The target is an ABM domain-containing protein from Micromonosporaceae.

Target sequence: MLTLINEFTVTGDVDEFLAVLEDFNKYMSTQPGSGGYRLLRSTRRPGVFVELADWESAEAHQAAVRSEGFLPLVARLRPLVEKSVPDLYETLRVEETVAG

Starting minibinder sequence: SMWKEVIEAARDNPELREDLEEIRSLMRRLRKADKKGVKEIIEELEAAYYKLKEENEEEGNENVEEVLEDLDYYLSIMRYFD

Predicted starting complex, target first:
Amino acid sequence: MLTLINEFTVTGDVDEFLAVLEDFNKYMSTQPGSGGYRLLRSTRRPGVFVELADWESAEAHQAAVRSEGFLPLVARLRPLVEKSVPDLYETLRVEETVAG
Amino acid sequence: SMWKEVIEAARDNPELREDLEEIRSLMRRLRKADKKGVKEIIEELEAAYYKLKEENEEEGNENVEEVLEDLDYYLSIMRYFD
């Protein structure tokens, strides 16, 4: 399980960004190997958001990026944000609070 | 249908239309590619992107410019996973 991290600096309308990103994440959630996502907003930097999305493998994420629905969603998102490049991370440690 | 709209907007310029159709075809090939074929198709797509960009510098078609910006963003993502 890998985590995709993408930071967005919103330059357009924030409500439109949130709506477009919701559609983007719904689409990506239908792709093979998608593991879900969280959207975070910076408490200190206005207009900065971070997406954390889980993928079973790099190959699964790459296939989703190549899929037919991806580019049209990029076209809707691009005008609203500064260009950013996501990164894939390995989980090295998870702390469980109810290990039983 | 972003392709239908931009290709229709370029219908009076056969060279732009042909370049757009090539990119559309490359996108279809990319969706169906296995791991071995992806790198070559991305290289072809980058070449086609720059060809379209150069051609549109003279024409100044706004619909084509939007597609060029979308492709630039997309290609930056694709090269990251290289």

All structures here are computed, so every effect on binding is a prediction, not a measurement.

## Variant 1

The first mutation is binder Tyr73 to Asp, and the result is predicted to bind far more loosely than the starting sequence, our initial working design. In the binder's fourth helix, Tyr73 rests against target Val74, Arg78, Val81 and Lys83. With Asp, no reliable complex emerges, probably because a short, charged side chain cannot cover this largely nonpolar surface.

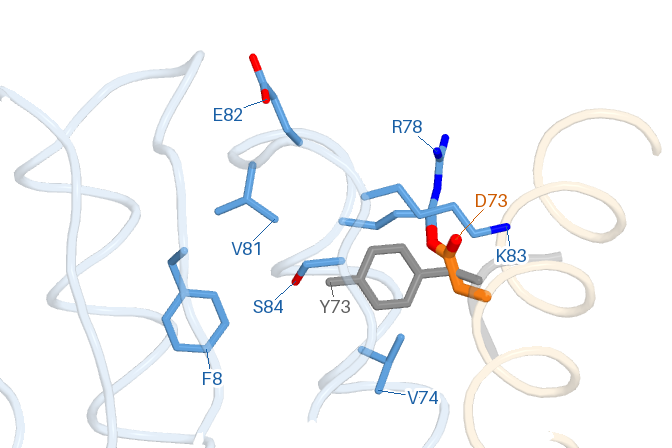
Tyr73 to Asp near target Val74, Arg78, Val81 and Lys83, with the old side chain gray, the new one orange and target residues blue. Each close-up shows one of several predicted models, with close polar atoms joined by dashes; the discussion ignores those that don't recur across predictions.

## Variant 2

With Tyr74 to Ile and Phe81 to His, predicted affinity drops sharply. Binder Tyr74 contacts target Val65, Phe70 and Leu71 and hydrogen-bonds to the Val65 backbone; Ile, lacking a hydroxyl, keeps only Phe70 and Leu71. Further along the helix, His81 gives up target His61 and Leu88 while reaching Ala58. Either mutation could be responsible.

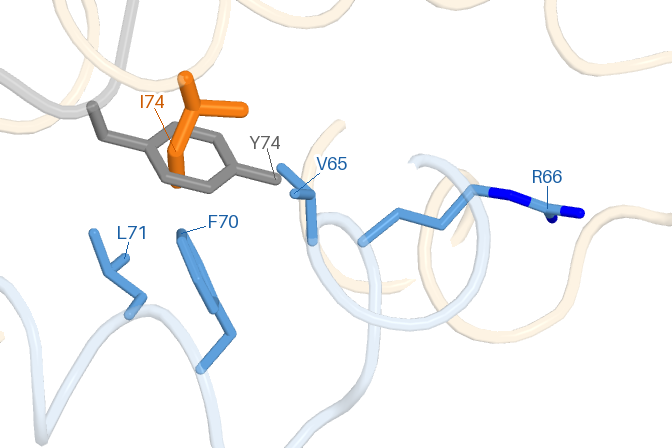
Tyr74 to Ile beside target Val65, Phe70 and Leu71.

## Variant 3

Leu30 to Ile and Tyr74 to Lys render the binder much less sticky in the model, with no dependable placement on the target. Leu30, in the second helix, normally lies against target Arg66. Ile is a modest change there, so the likelier problem is the charge Lys brings to Tyr74's hydrophobic patch.

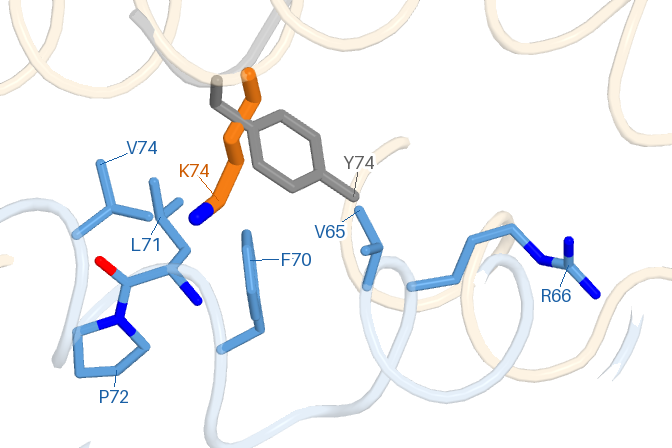
Tyr74 to Lys, overlaid on the earlier design's pose, near target Val65, Phe70 and Leu71.

## Variant 4

For the binder carrying Glu66 to Lys and Tyr73 to Ala, computed association is strongly disfavored, and the binding arrangement becomes uncertain. Glu66 only grazes target Arg78, though Lys could repel it. Ala removes the ring covering target Val74 and Val81, plausibly the greater loss.

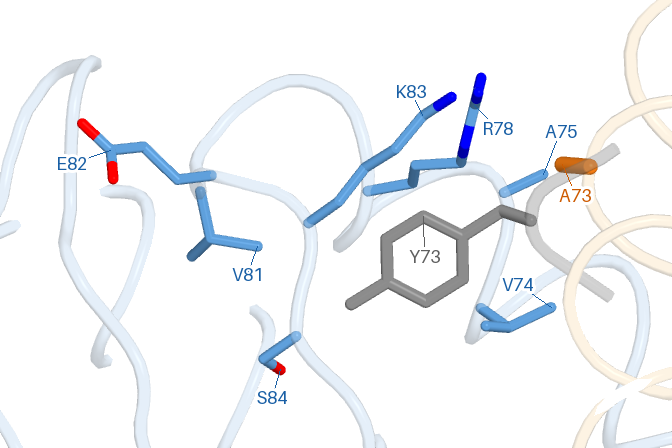
Tyr73 to Ala near target Val74, Arg78, Val81 and Lys83.

## Variant 5

With Tyr73 to His, the predicted interaction is severely undermined. His still meets target Val74, Arg78 and Lys83 and adds a hydrogen bond to the Ser84 backbone, but loses Val81, while binder Ile77 leaves target Val65. These shifts only partly explain so large a drop. Together with Asp and Ala, the result suggests this site needs a large, mostly nonpolar ring.

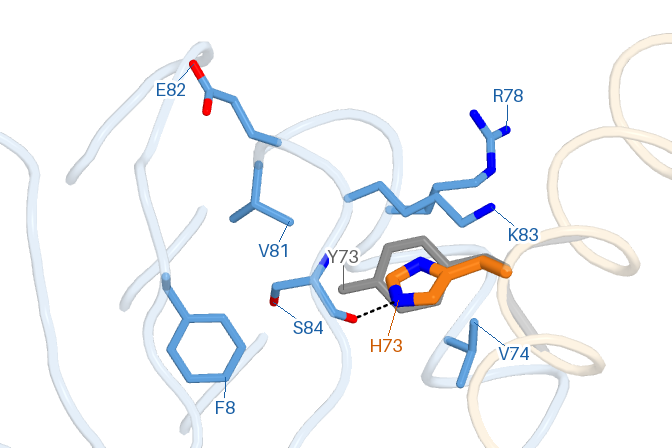
Tyr73 to His among target Val74, Arg78, Val81, Lys83 and Ser84.

## Variant 6

Modeled next are Arg31 to Ser and Leu71 to Gln, which appear to impair binding. Ser31 still touches target Ser67 and Glu68, and binder position 71 merely brushes the target's own Leu71 either way. The contacts offer no clear explanation.

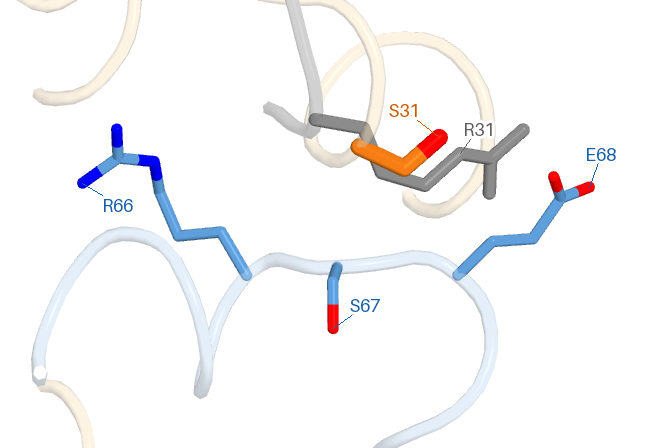
Arg31 to Ser beside target Ser67 and Glu68.

## Variant 7

Asp72 to Gly yields a binder predicted to be looser than the working design. Asp72 forms a salt bridge with target Lys83, which Gly scarcely reaches. The lost charge pair is a likely cause, and Gly also tends to destabilize helices.

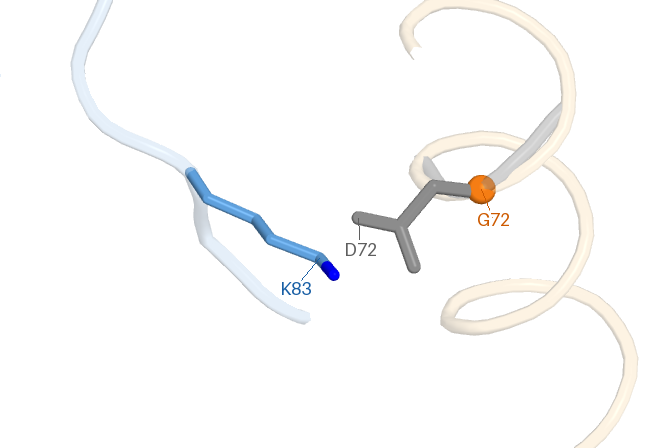
Asp72 to Gly opposite target Lys83.

## Variant 8

With Met2 to Phe and Glu59 to Val, predicted affinity rises. In the first helix, Met2 touches target Leu71; Phe extends that contact to Pro72, as suits a broad ring on an exposed hydrophobic surface. Binder position 59 has no lasting target contact before or after, so Phe is the likelier contributor, though untested alone. Both mutations enter the working design.

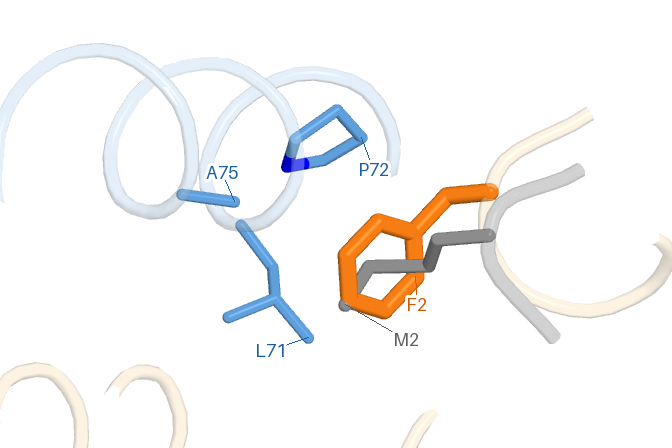
Met2 to Phe against target Leu71 and Pro72.

## Variant 9

Glu69 to Gly and Ser76 to Phe make the modeled binder less sticky. Gly69 keeps a backbone hydrogen bond to target Arg78 but loses Glu's salt bridge and packing. Phe76 settles on target Lys83 and Val85, which Ser hardly touched, while binder Tyr73 loses target Val81. The added packing seems not to offset the losses.

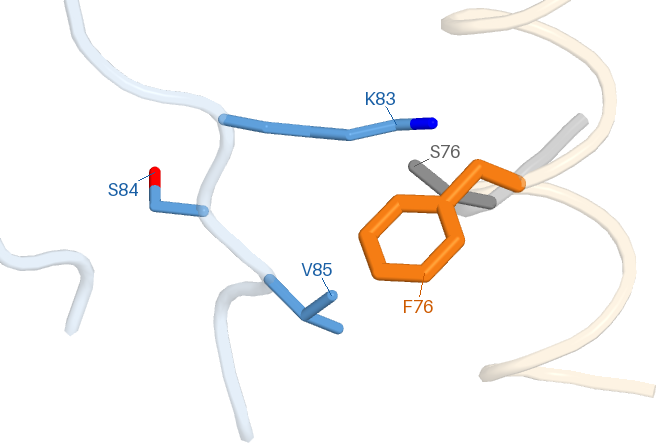
Ser76 to Phe near target Lys83 and Val85.

## Variant 10

For the binder carrying Phe2 to Leu and Leu30 to Gln, predicted association is much less favorable. Leu2 only skims target Leu71 and Ala75 and no longer covers Pro72. Gln30 stays on target Arg66 and hydrogen-bonds to its backbone, but binder Tyr74 loses its bond to target Val65. This fits a useful role for Phe2 without isolating it.

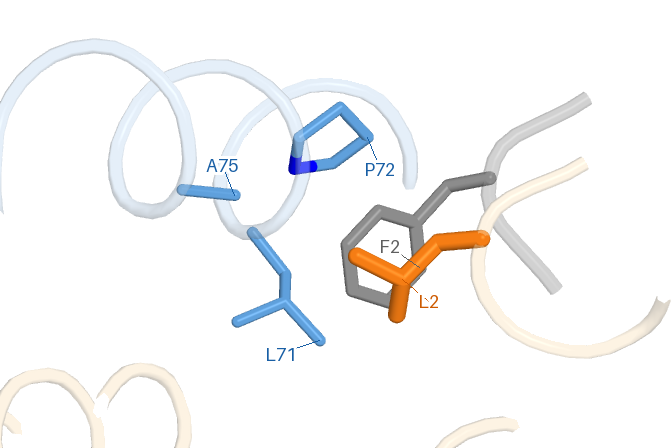
Phe2 to Leu near target Leu71, Pro72 and Ala75.

## Variant 11

With Glu66 to Gln and Leu71 to Val, the computed interaction weakens. Gln66 gains a hydrogen bond to target Arg78 but gives up a complementary charge. Val71 loses its faint contact with target Leu71, and binder Tyr73 slips off target Val81. The cost might also reflect Val's poorer fit in helices.

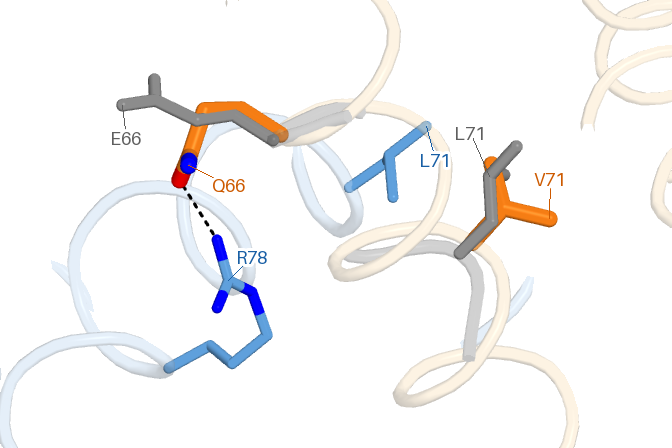
Glu66 to Gln and Leu71 to Val, with target Arg78 and Leu71.

## Variant 12

Here Met78 to Leu is modeled, and it appears to enhance binding. Met78, in the fourth helix, contacts target Val65 and Arg66; Leu keeps only Val65. Meanwhile binder Tyr74 gains packing on target Val65, and Phe81 on target Asp87. The more compact, less flexible Leu may let its neighbors seat better. It joins the working design.

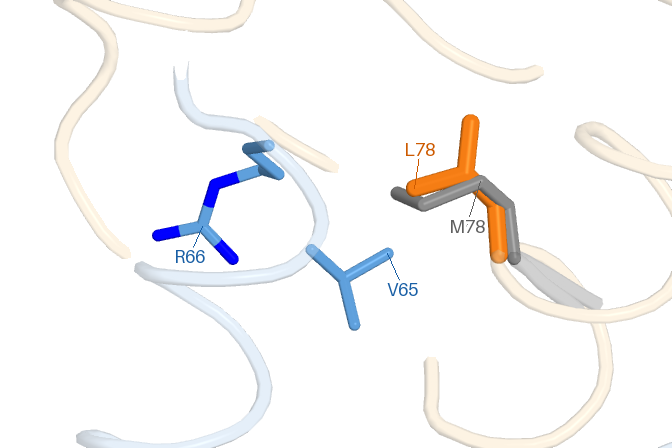
Met78 to Leu beside target Val65 and Arg66.

## Variant 13

Asn13 to Ser and Ile77 to Phe give a binder predicted to be about as tight as the working design. Loop position 13 makes no steady target contact. Phe77 keeps Ile's contacts with target Val65 and Phe70 and adds Val74, Pro86 and a backbone hydrogen bond to Gln62. However, binder Tyr80 loses target Val85 and its hydrogen bond to Asp87, so gains and losses may cancel. Neither mutation is kept.

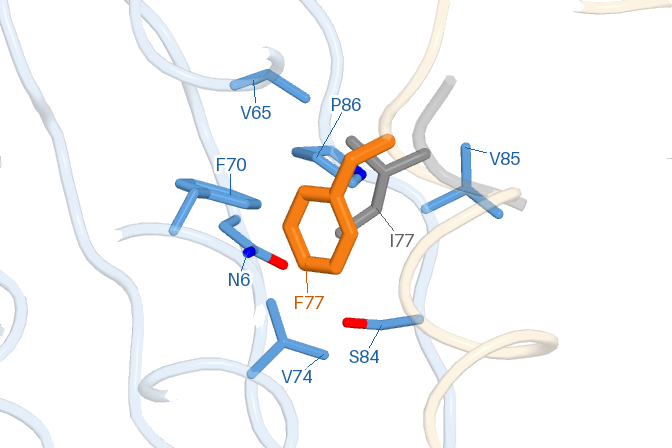
Ile77 to Phe among target Val65, Phe70, Val74 and Pro86.

## Variant 14

With Leu30 to Asp and Tyr74 to Val, predicted affinity falls steeply, and no trustworthy complex forms. Asp removes the leucine that lay against target Arg66. Val is hydrophobic but probably too short to span target Val65, Phe70 and Leu71, and like Ile it lacks Tyr's hydroxyl.

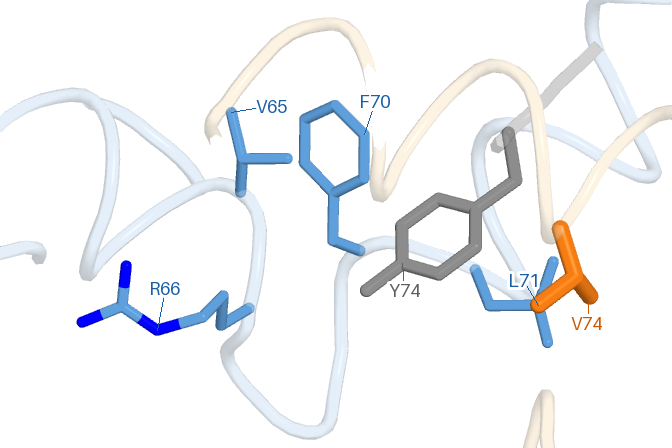
Tyr74 to Val, overlaid on the earlier design's pose, near target Val65, Phe70 and Leu71.

## Variant 15

Trp3 to Val and Glu69 to Gly leave the modeled binder far less sticky. Val3 loses Trp's contact with target Leu71, and neighboring Phe2 comes off target Pro72. Gly69 again forfeits the salt bridge to target Arg78, and binder Leu78 leaves target Val65. Both hydrophobic cover and charge pairing suffer, and their shares cannot be separated.

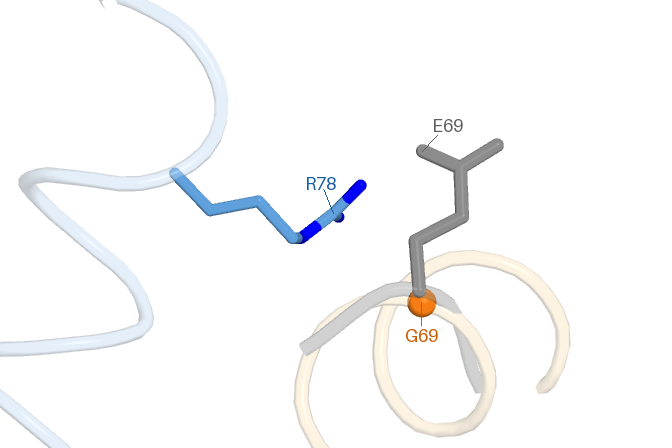
Glu69 to Gly opposite target Arg78.

## Variant 16

For the binder carrying Tyr80 to Ile and Phe81 to His, predicted association is favored over the working design. Ile80 trades Tyr's contacts with target Val85 and Asp87 for packing on Pro86. His81 releases target Pro86, Asp87 and Leu88, but packs against Ala58, His61 and Gln62 and hydrogen-bonds to His61 and the Gln62 backbone. A polar ring plausibly suits these polar neighbors. Its success in this pair points toward Tyr74 to Ile as the problem in variant 2, although the surrounding sequence differs. Both mutations are kept.

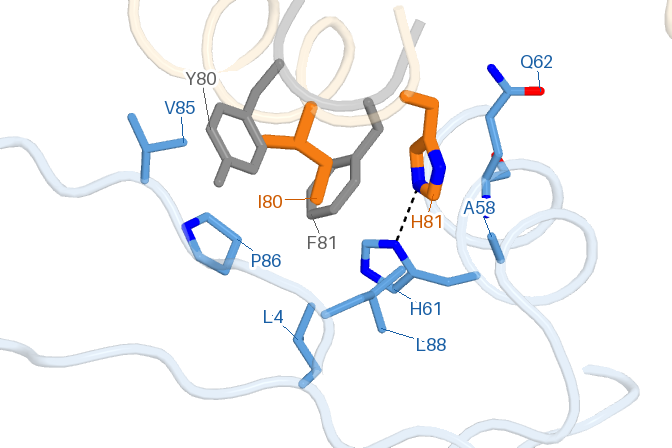
Tyr80 to Ile and Phe81 to His near target Ala58, His61, Gln62 and Pro86.

## The resulting design

Variant 16 is the best overall, predicted to bind far better than the start, with a confidently modeled interface. It carries Met2 to Phe, Glu59 to Val, Met78 to Leu, Tyr80 to Ile and Phe81 to His.

Final sequence: SFWKEVIEAARDNPELREDLEEIRSLMRRLRKADKKGVKEIIEELEAAYYKLKEENEEVGNENVEEVLEDLDYYLSILRIHD

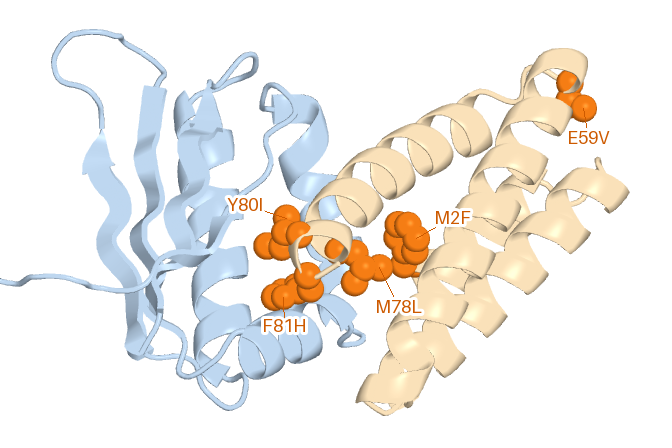
The final complex, with the target pale blue, the binder pale orange and side chains that differ from the start as orange spheres.

## What the target wants

The predictions favor an interface built on the binder's fourth helix, with Tyr73 covering target Val74 and Val81, and Tyr74 lying on Val65, Phe70 and Leu71 while hydrogen-bonding to the Val65 backbone. They favor hydrophobic residues alongside: Ile or Phe at binder position 77, Leu at 78, and the aromatic Phe2 and Trp3 over target Leu71. Acidic binder residues Glu69, Asp70 and Asp72 complement target Arg78 and Lys83, and the pairing of Ile80 with His81 suits the edge formed by target Pro86, His61 and Gln62.

The models argue against smaller or charged replacements for Tyr73 and Tyr74, against shrinking Phe2 or Trp3, and against Gly in place of the salt-bridging acids, although Tyr74, Phe2, Trp3 and Glu69 were replaced only in combination with other mutations. Extra contacts alone do not ensure tighter predicted binding, especially when neighboring residues lose theirs.